Q: A tyrosine on one of the target's helices lies in the middle of this site. The target is the large ribosomal subunit protein eL30 from Thermoprotei, and the binder is a nanobody.

Target sequence: MSAVSTVEDLIREIVRSGKVVIGFRRSVKNAKIGKVKALIVAQKIPGEMLSEILYIAKIGDLPVIMFRGGSIDLGTLIGKPFPVSTIGVLDTGNVSIDKIREFASSQKG

Starting nanobody: QVQLVESGGGLVQAGGSLRLSCAASGSISSDDAMGWYRQAPGKQRELVAAISGSGNTYYADSVKGRFTLSRDNAKNTVYLQMNSLKPEDTAVYYCNVLSDGFYWGQGTQVTVSS

Modelled complex:
Amino acid sequence: MSAVSTVEDLIREIVRSGKVVIGFRRSVKNAKIGKVKALIVAQKIPGEMLSEILYIAKIGDLPVIMFRGGSIDLGTLIGKPFPVSTIGVLDTGNVSIDKIREFASSQKG
Amino acid sequence: QVQLVESGGGLVQAGGSLRLSCAASGSISSDDAMGWYRQAPGKQRELVAAISGSGNTYYADSVKGRFTLSRDNAKNTVYLQMNSLKPEDTAVYYCNVLSDGFYWGQGTQVTVSS
Repeated sequence: MSAVSTVEDLIREIVRSGKVVIGFRRSVKNAKIGKVKALIVAQKIPGEMLSEILYIAKIGDLPVIMFRGGSIDLGTLIGKPFPVSTIGVLDTGNVSIDKIREFASSQKG
Repeated sequence: QVQLVESGGGLVQAGGSLRLSCAASGSISSDDAMGWYRQAPGKQRELVAAISGSGNTYYADSVKGRFTLSRDNAKNTVYLQMNSLKPEDTAVYYCNVLSDGFYWGQGTQVTVSS
């Protein structure tokens, strides 16, 4: 069993051990060219931004992790002094893509 | 800014074929995603097919095996080849591009008669 048991732990480990881009436009730009393996989205992201994320994720079959906190909380979670609405995962690090997909699919219940 | 010009719609008998074209111009690159949505009377607009800058494709289950999306990056143009058309494919078809936001064409009517 993985030590990662919450969405928060999942996100921390990805950011600690992997590679990410931070920000909505950078995340979508990298997803459009196939460099993103997963997307992480703060709660209450504006609807139009969420629509773009879900669209590009659908085309690329990318898991989308919905963080249950707002952008300030997500920024705090990953150690940034600014709000973060979107994170594009380029390299999952020590977390397998299968694990990320498990968390993403469980959020739909 | 992105401009989209659609063509190829029309009236066709069930079982027939149509090919839709959508040429994009303006601030567009081969990295941008392009595709087609459709909206039938009384229904919500639905994604039919799309292709990303990396070449990944999506097809709605209702069109898989019948519709084929292709892209000519030199012309910034996508084509939707629609074969084995059914009356339920009747809709206005909208080209779209995801660039620095969503851009939409004016739509082209496809009508499939029984």

How do they meet?

A: All structures and outcomes here are a model's predictions, plausible but never measured. Numbering is sequential along each chain, without an antibody scheme. That tyrosine, the target's Y55, lies against the binder's Y37, L47, A50, L98 and F102. The target's I59 meets CDR2. The target's K32 forms a salt bridge with binder D32 and hydrogen bonds with the backbone of binder G53, S54 and S99. Each step is compared with the baseline, the best design so far.

Q: What does A33→V + N56→K do, in CDR1 and CDR2?

A: The modelled interaction gets stronger, and both mutations enter the baseline. Binder A33 only grazes the target, whereas valine rests against the target's K32 and Y55, plausibly filling spare room. Binder position 56 trades contact with target I59 for G60, and binder N96 gains a hydrogen bond to target Y55. Neither mutation can be credited alone.

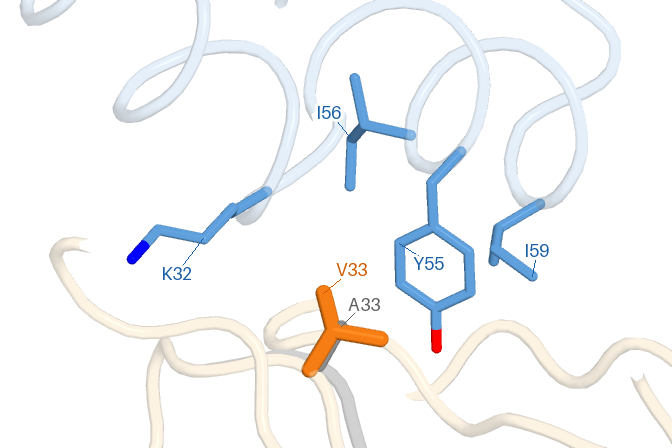
A33→V beside target K32, Y55, I56 and I59, with the old side chain gray, the new one orange and target residues blue. Throughout, dashed lines are the polar contacts of just the one model drawn; the discussion ignores those that don't recur across predictions.

Q: And N96→I, at the base of CDR3?

A: It is predicted to bind far worse, and the model finds no reliable placement. Asparagine hydrogen bonds to the target's Y55, which isoleucine's side chain cannot do. That tyrosine's hydroxyl probably needs a polar partner.

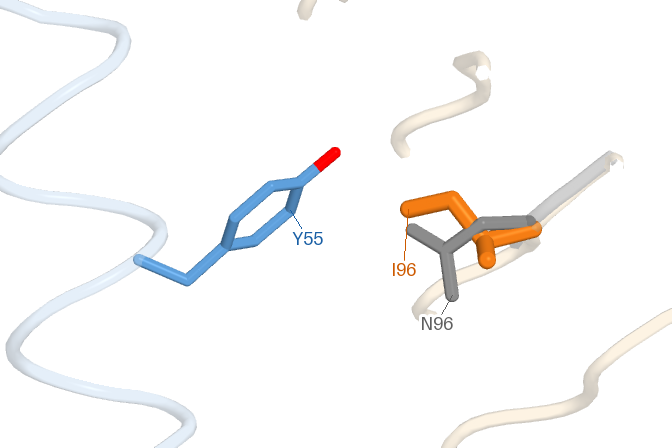
N96→I laid onto the baseline pose, near target Y55.

Q: How about L98→I + F102→W, both in CDR3?

A: The pair comes out far behind in the prediction, with no dependable pose. In the baseline, both binder residues lie against target E52 and Y55, and F102 also reaches S51. Earlier branching or a larger ring could spoil that fit, but the effects cannot be separated.

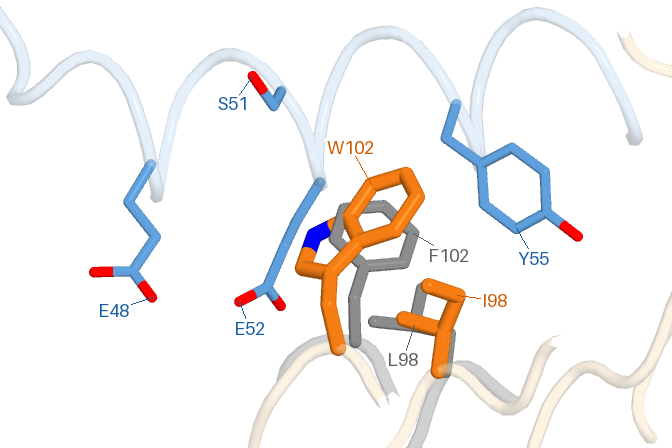
L98→I + F102→W laid onto the baseline pose, near target E48, S51, E52 and Y55.

Q: What happens with T57→I in CDR2?

A: It is predicted to be helpful and joins the baseline. Neither threonine nor isoleucine keeps a steady contact with the target, so the contacts do not explain the gain.

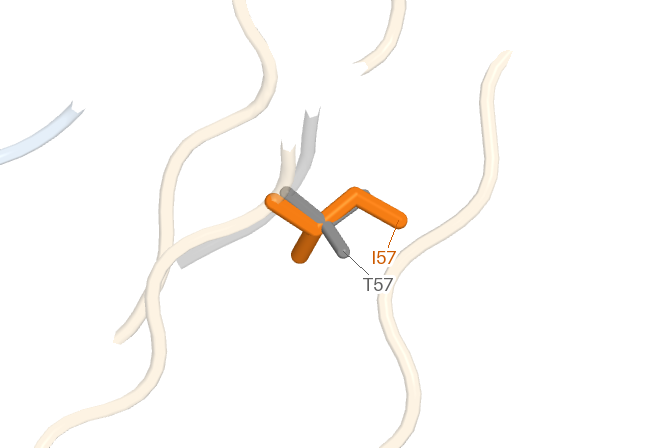
T57→I, with no target residue close enough to draw.

Q: What about K56→I + Y58→N, on either side of it?

A: The modelled interaction gets much weaker, and no convincing pose remains. In the baseline, binder K56 touches target G60, while binder Y58 covers target K58 and I59. The pair removes both a charge and a ring, so this step alone cannot say which matters.

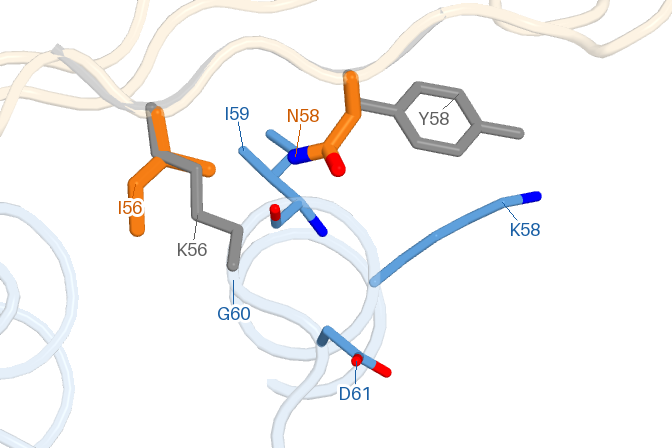
K56→I + Y58→N laid onto the baseline pose, near target K58, I59, G60 and D61.

Q: How does Y58→R + G101→E fare, in CDR2 and CDR3?

A: It falls far behind in the prediction, and the binder's placement becomes uncertain. Arginine replaces a ring beside the target's positive K58. Binder G101 just brushes target R25 and E52, so glutamate there could bring a negative charge near E52 or restrict the loop. Either mutation might be responsible.

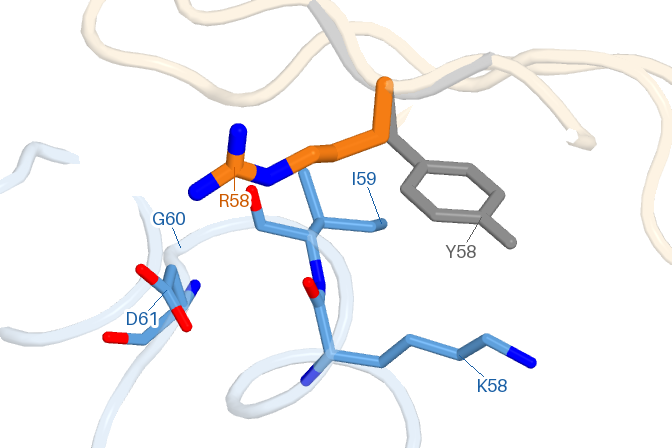
Y58→R laid onto the baseline pose, near target K58, I59, G60 and D61.

Q: And S99→F + D100→W in CDR3?

A: Predicted binding is far worse, without a trustworthy pose. Binder S99 hydrogen bonds to target K32 through its backbone, and binder D100 only skims target R25. Two bulky rings may crowd the loop out of position, though their separate effects are unknown.

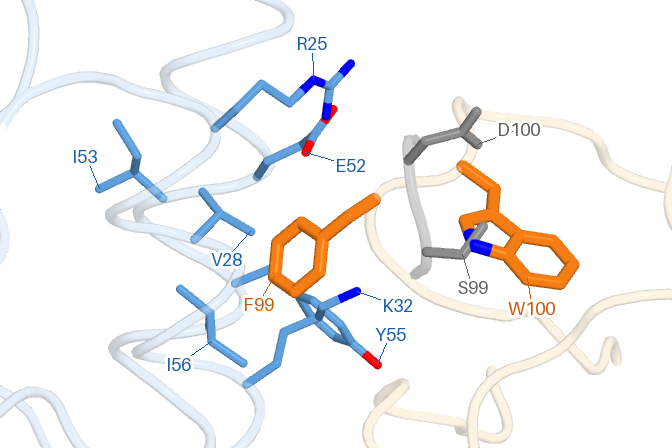
S99→F + D100→W laid onto the baseline pose, near target R25, V28, K32, E52, Y55 and I56.

Q: What does S52→L do in CDR2?

A: It comes out ahead in the prediction and is carried forward. Serine hardly reaches the target's K32 and I59, while leucine settles against the target's I56 and I59. Binder L98 now meets target I56 too. The likely benefit is a nonpolar side chain filling the space beside these isoleucines.

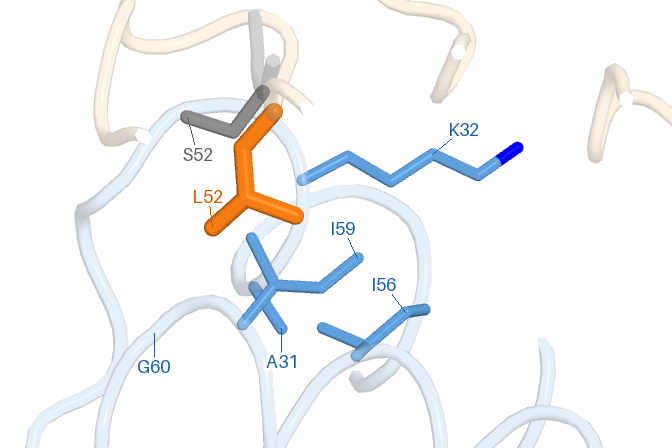
S52→L beside target A31, K32, I56, I59 and G60.

Q: And L52→Y at the same position?

A: This is predicted to be very harmful, despite added contacts. Tyrosine keeps leucine's partners, reaches target G60, and hydrogen bonds to the backbone of target I56 and G60. Binder V33 gains contact with target I59, and binder K56 bonds to the backbone of target G60. However, binder S54 loses its backbone hydrogen bond to target K32. The larger ring may shift CDR2, costing more than it adds.

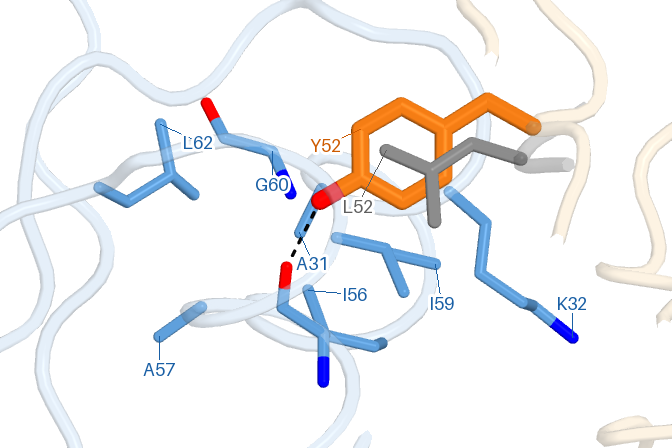
L52→Y beside target A31, K32, I56, I59 and G60.

Q: What about L98→D in CDR3?

A: The modelled interaction weakens sharply, leaving no reliable pose. Leucine lies against the target's E52, Y55 and I56. Aspartate offers little nonpolar surface and brings a negative charge near that glutamate, and both features probably hurt.

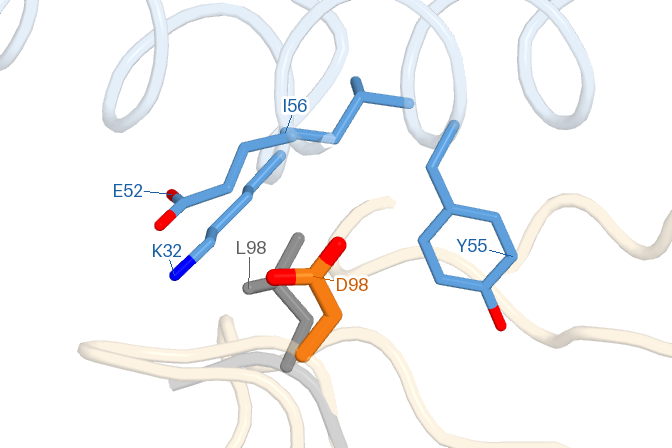
L98→D laid onto the baseline pose, near target K32, E52, Y55 and I56.

Q: How does G53→N fare in CDR2?

A: It is predicted to bind worse. Asparagine keeps glycine's backbone hydrogen bond to target K32 and adds contact with target I33. Binder L98 gains contact with target K32, but binder L52 loses target I56. A side chain here seems to nudge the loop from its preferred fit.

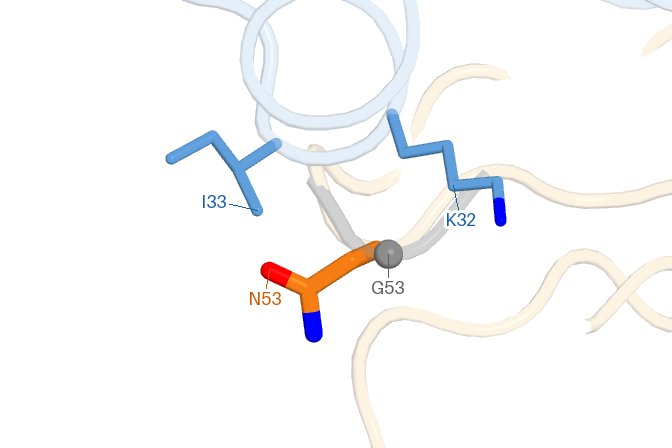
G53→N beside target K32 and I33.

Q: And G53→R?

A: That lands far behind in the prediction, with no settled pose. Glycine lets the binder's backbone lie close to the target's K32. Arginine presumably worsens the crowding suggested by asparagine, and it adds a positive charge near that lysine.

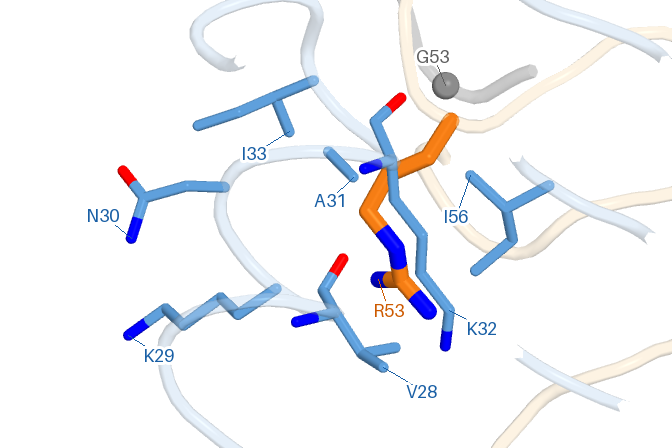
G53→R laid onto the baseline pose, near target K29, N30, A31, K32 and I33.

Q: What does Y58→N do by itself?

A: It is predicted to be harmless but no improvement, so the baseline keeps tyrosine. Asparagine retains contact with target I59 and gives up target K58, so the ring appears dispensable. The earlier loss with K56→I + Y58→N therefore points toward K56→I or the combination, although the baseline has changed since.

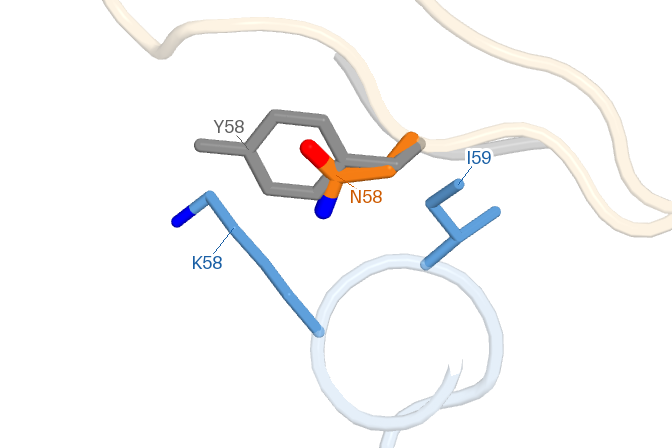
Y58→N beside target K58 and I59.

Q: What happens with L98→F in CDR3?

A: The modelled interaction gets weaker. Phenylalanine keeps leucine's contacts with target E52, Y55 and I56 and extends to V28 and K32, but binder V33 loses contact with target K32. The ring may be too large for the space it shares with its neighbors.

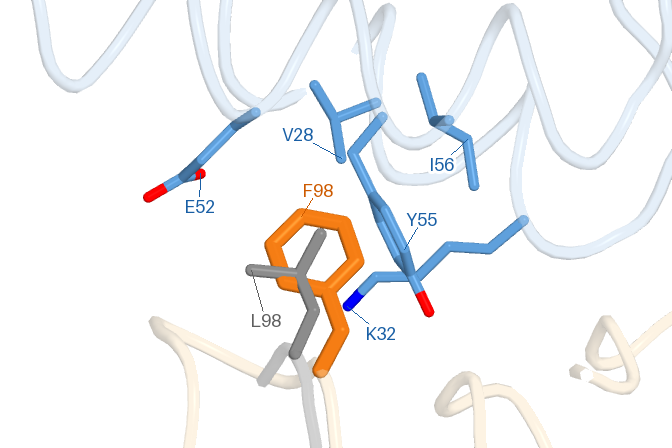
L98→F beside target V28, K32, E52, Y55 and I56.

Q: And F102→Y, further along that loop?

A: The prediction is about level, and the baseline keeps phenylalanine. Both rings rest against target E52 and Y55. With tyrosine, simple contact with target S51 becomes hydrogen bonding to its side chain and backbone. Those bonds may only repay the cost of taking the hydroxyl out of water.

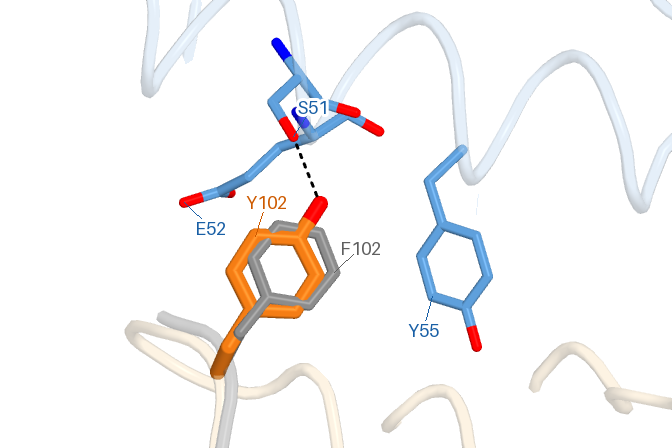
F102→Y beside target S51, E52 and Y55.

Q: How about L52→F + L98→G, in CDR2 and CDR3?

A: The pair is predicted to be very harmful, and the binder adopts a different pose. In the baseline, both leucines touch target I56. Now binder F52 lies against target D73, T76 and L77, while binder G98 barely reaches target I72. Enlarging one side chain and removing the other probably destroys the original fit, though neither change is isolated.

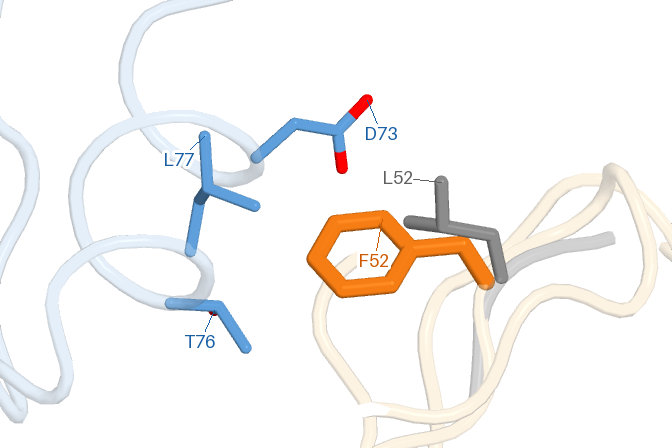
L52→F near target D73, T76 and L77, with the old binder laid onto the new pose.

Q: Which design is best overall?

A: The one carrying A33→V + S52→L + N56→K + T57→I. It is predicted to bind far better than the start, and its interface is modelled with confidence.

Final nanobody: QVQLVESGGGLVQAGGSLRLSCAASGSISSDDVMGWYRQAPGKQRELVAAILGSGKIYYADSVKGRFTLSRDNAKNTVYLQMNSLKPEDTAVYYCNVLSDGFYWGQGTQVTVSS

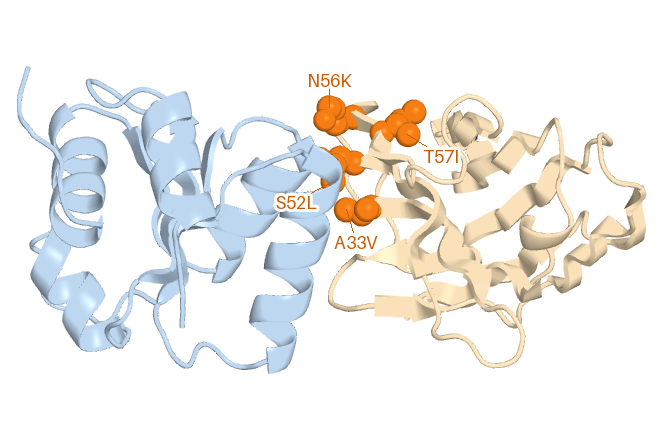
The whole final complex, with the target pale blue, the binder pale orange and the side chains that differ from the start as orange spheres.

Q: What does this target want from a binder?

A: The predictions favor close nonpolar cover over the target's Y55, I56 and I59, supplied by binder V33, Y37, L47, A50, L52, L98 and F102, with binder N96 as a polar partner for the tyrosine. Leucine is the best residue tried at binder positions 52 and 98. The target's K32 is held by a salt bridge from binder D32 and by the backbone of binder G53, S54 and S99, with glycine preferred at 53.

Binder position 102 accepts phenylalanine or tyrosine, and 58 accepts tyrosine or asparagine. Binder I57 is favored for reasons the contacts leave unexplained, and binder K56 is carried along without a test of its own.

The predictions argue against aromatic rings at binder positions 52 and 98, a negative charge at 98, isoleucine at 96, asparagine or arginine at 53, and paired bulky rings at 99 and 100. They favor filling the available space while preserving the backbone bonds to the target's K32 over simply adding contacts.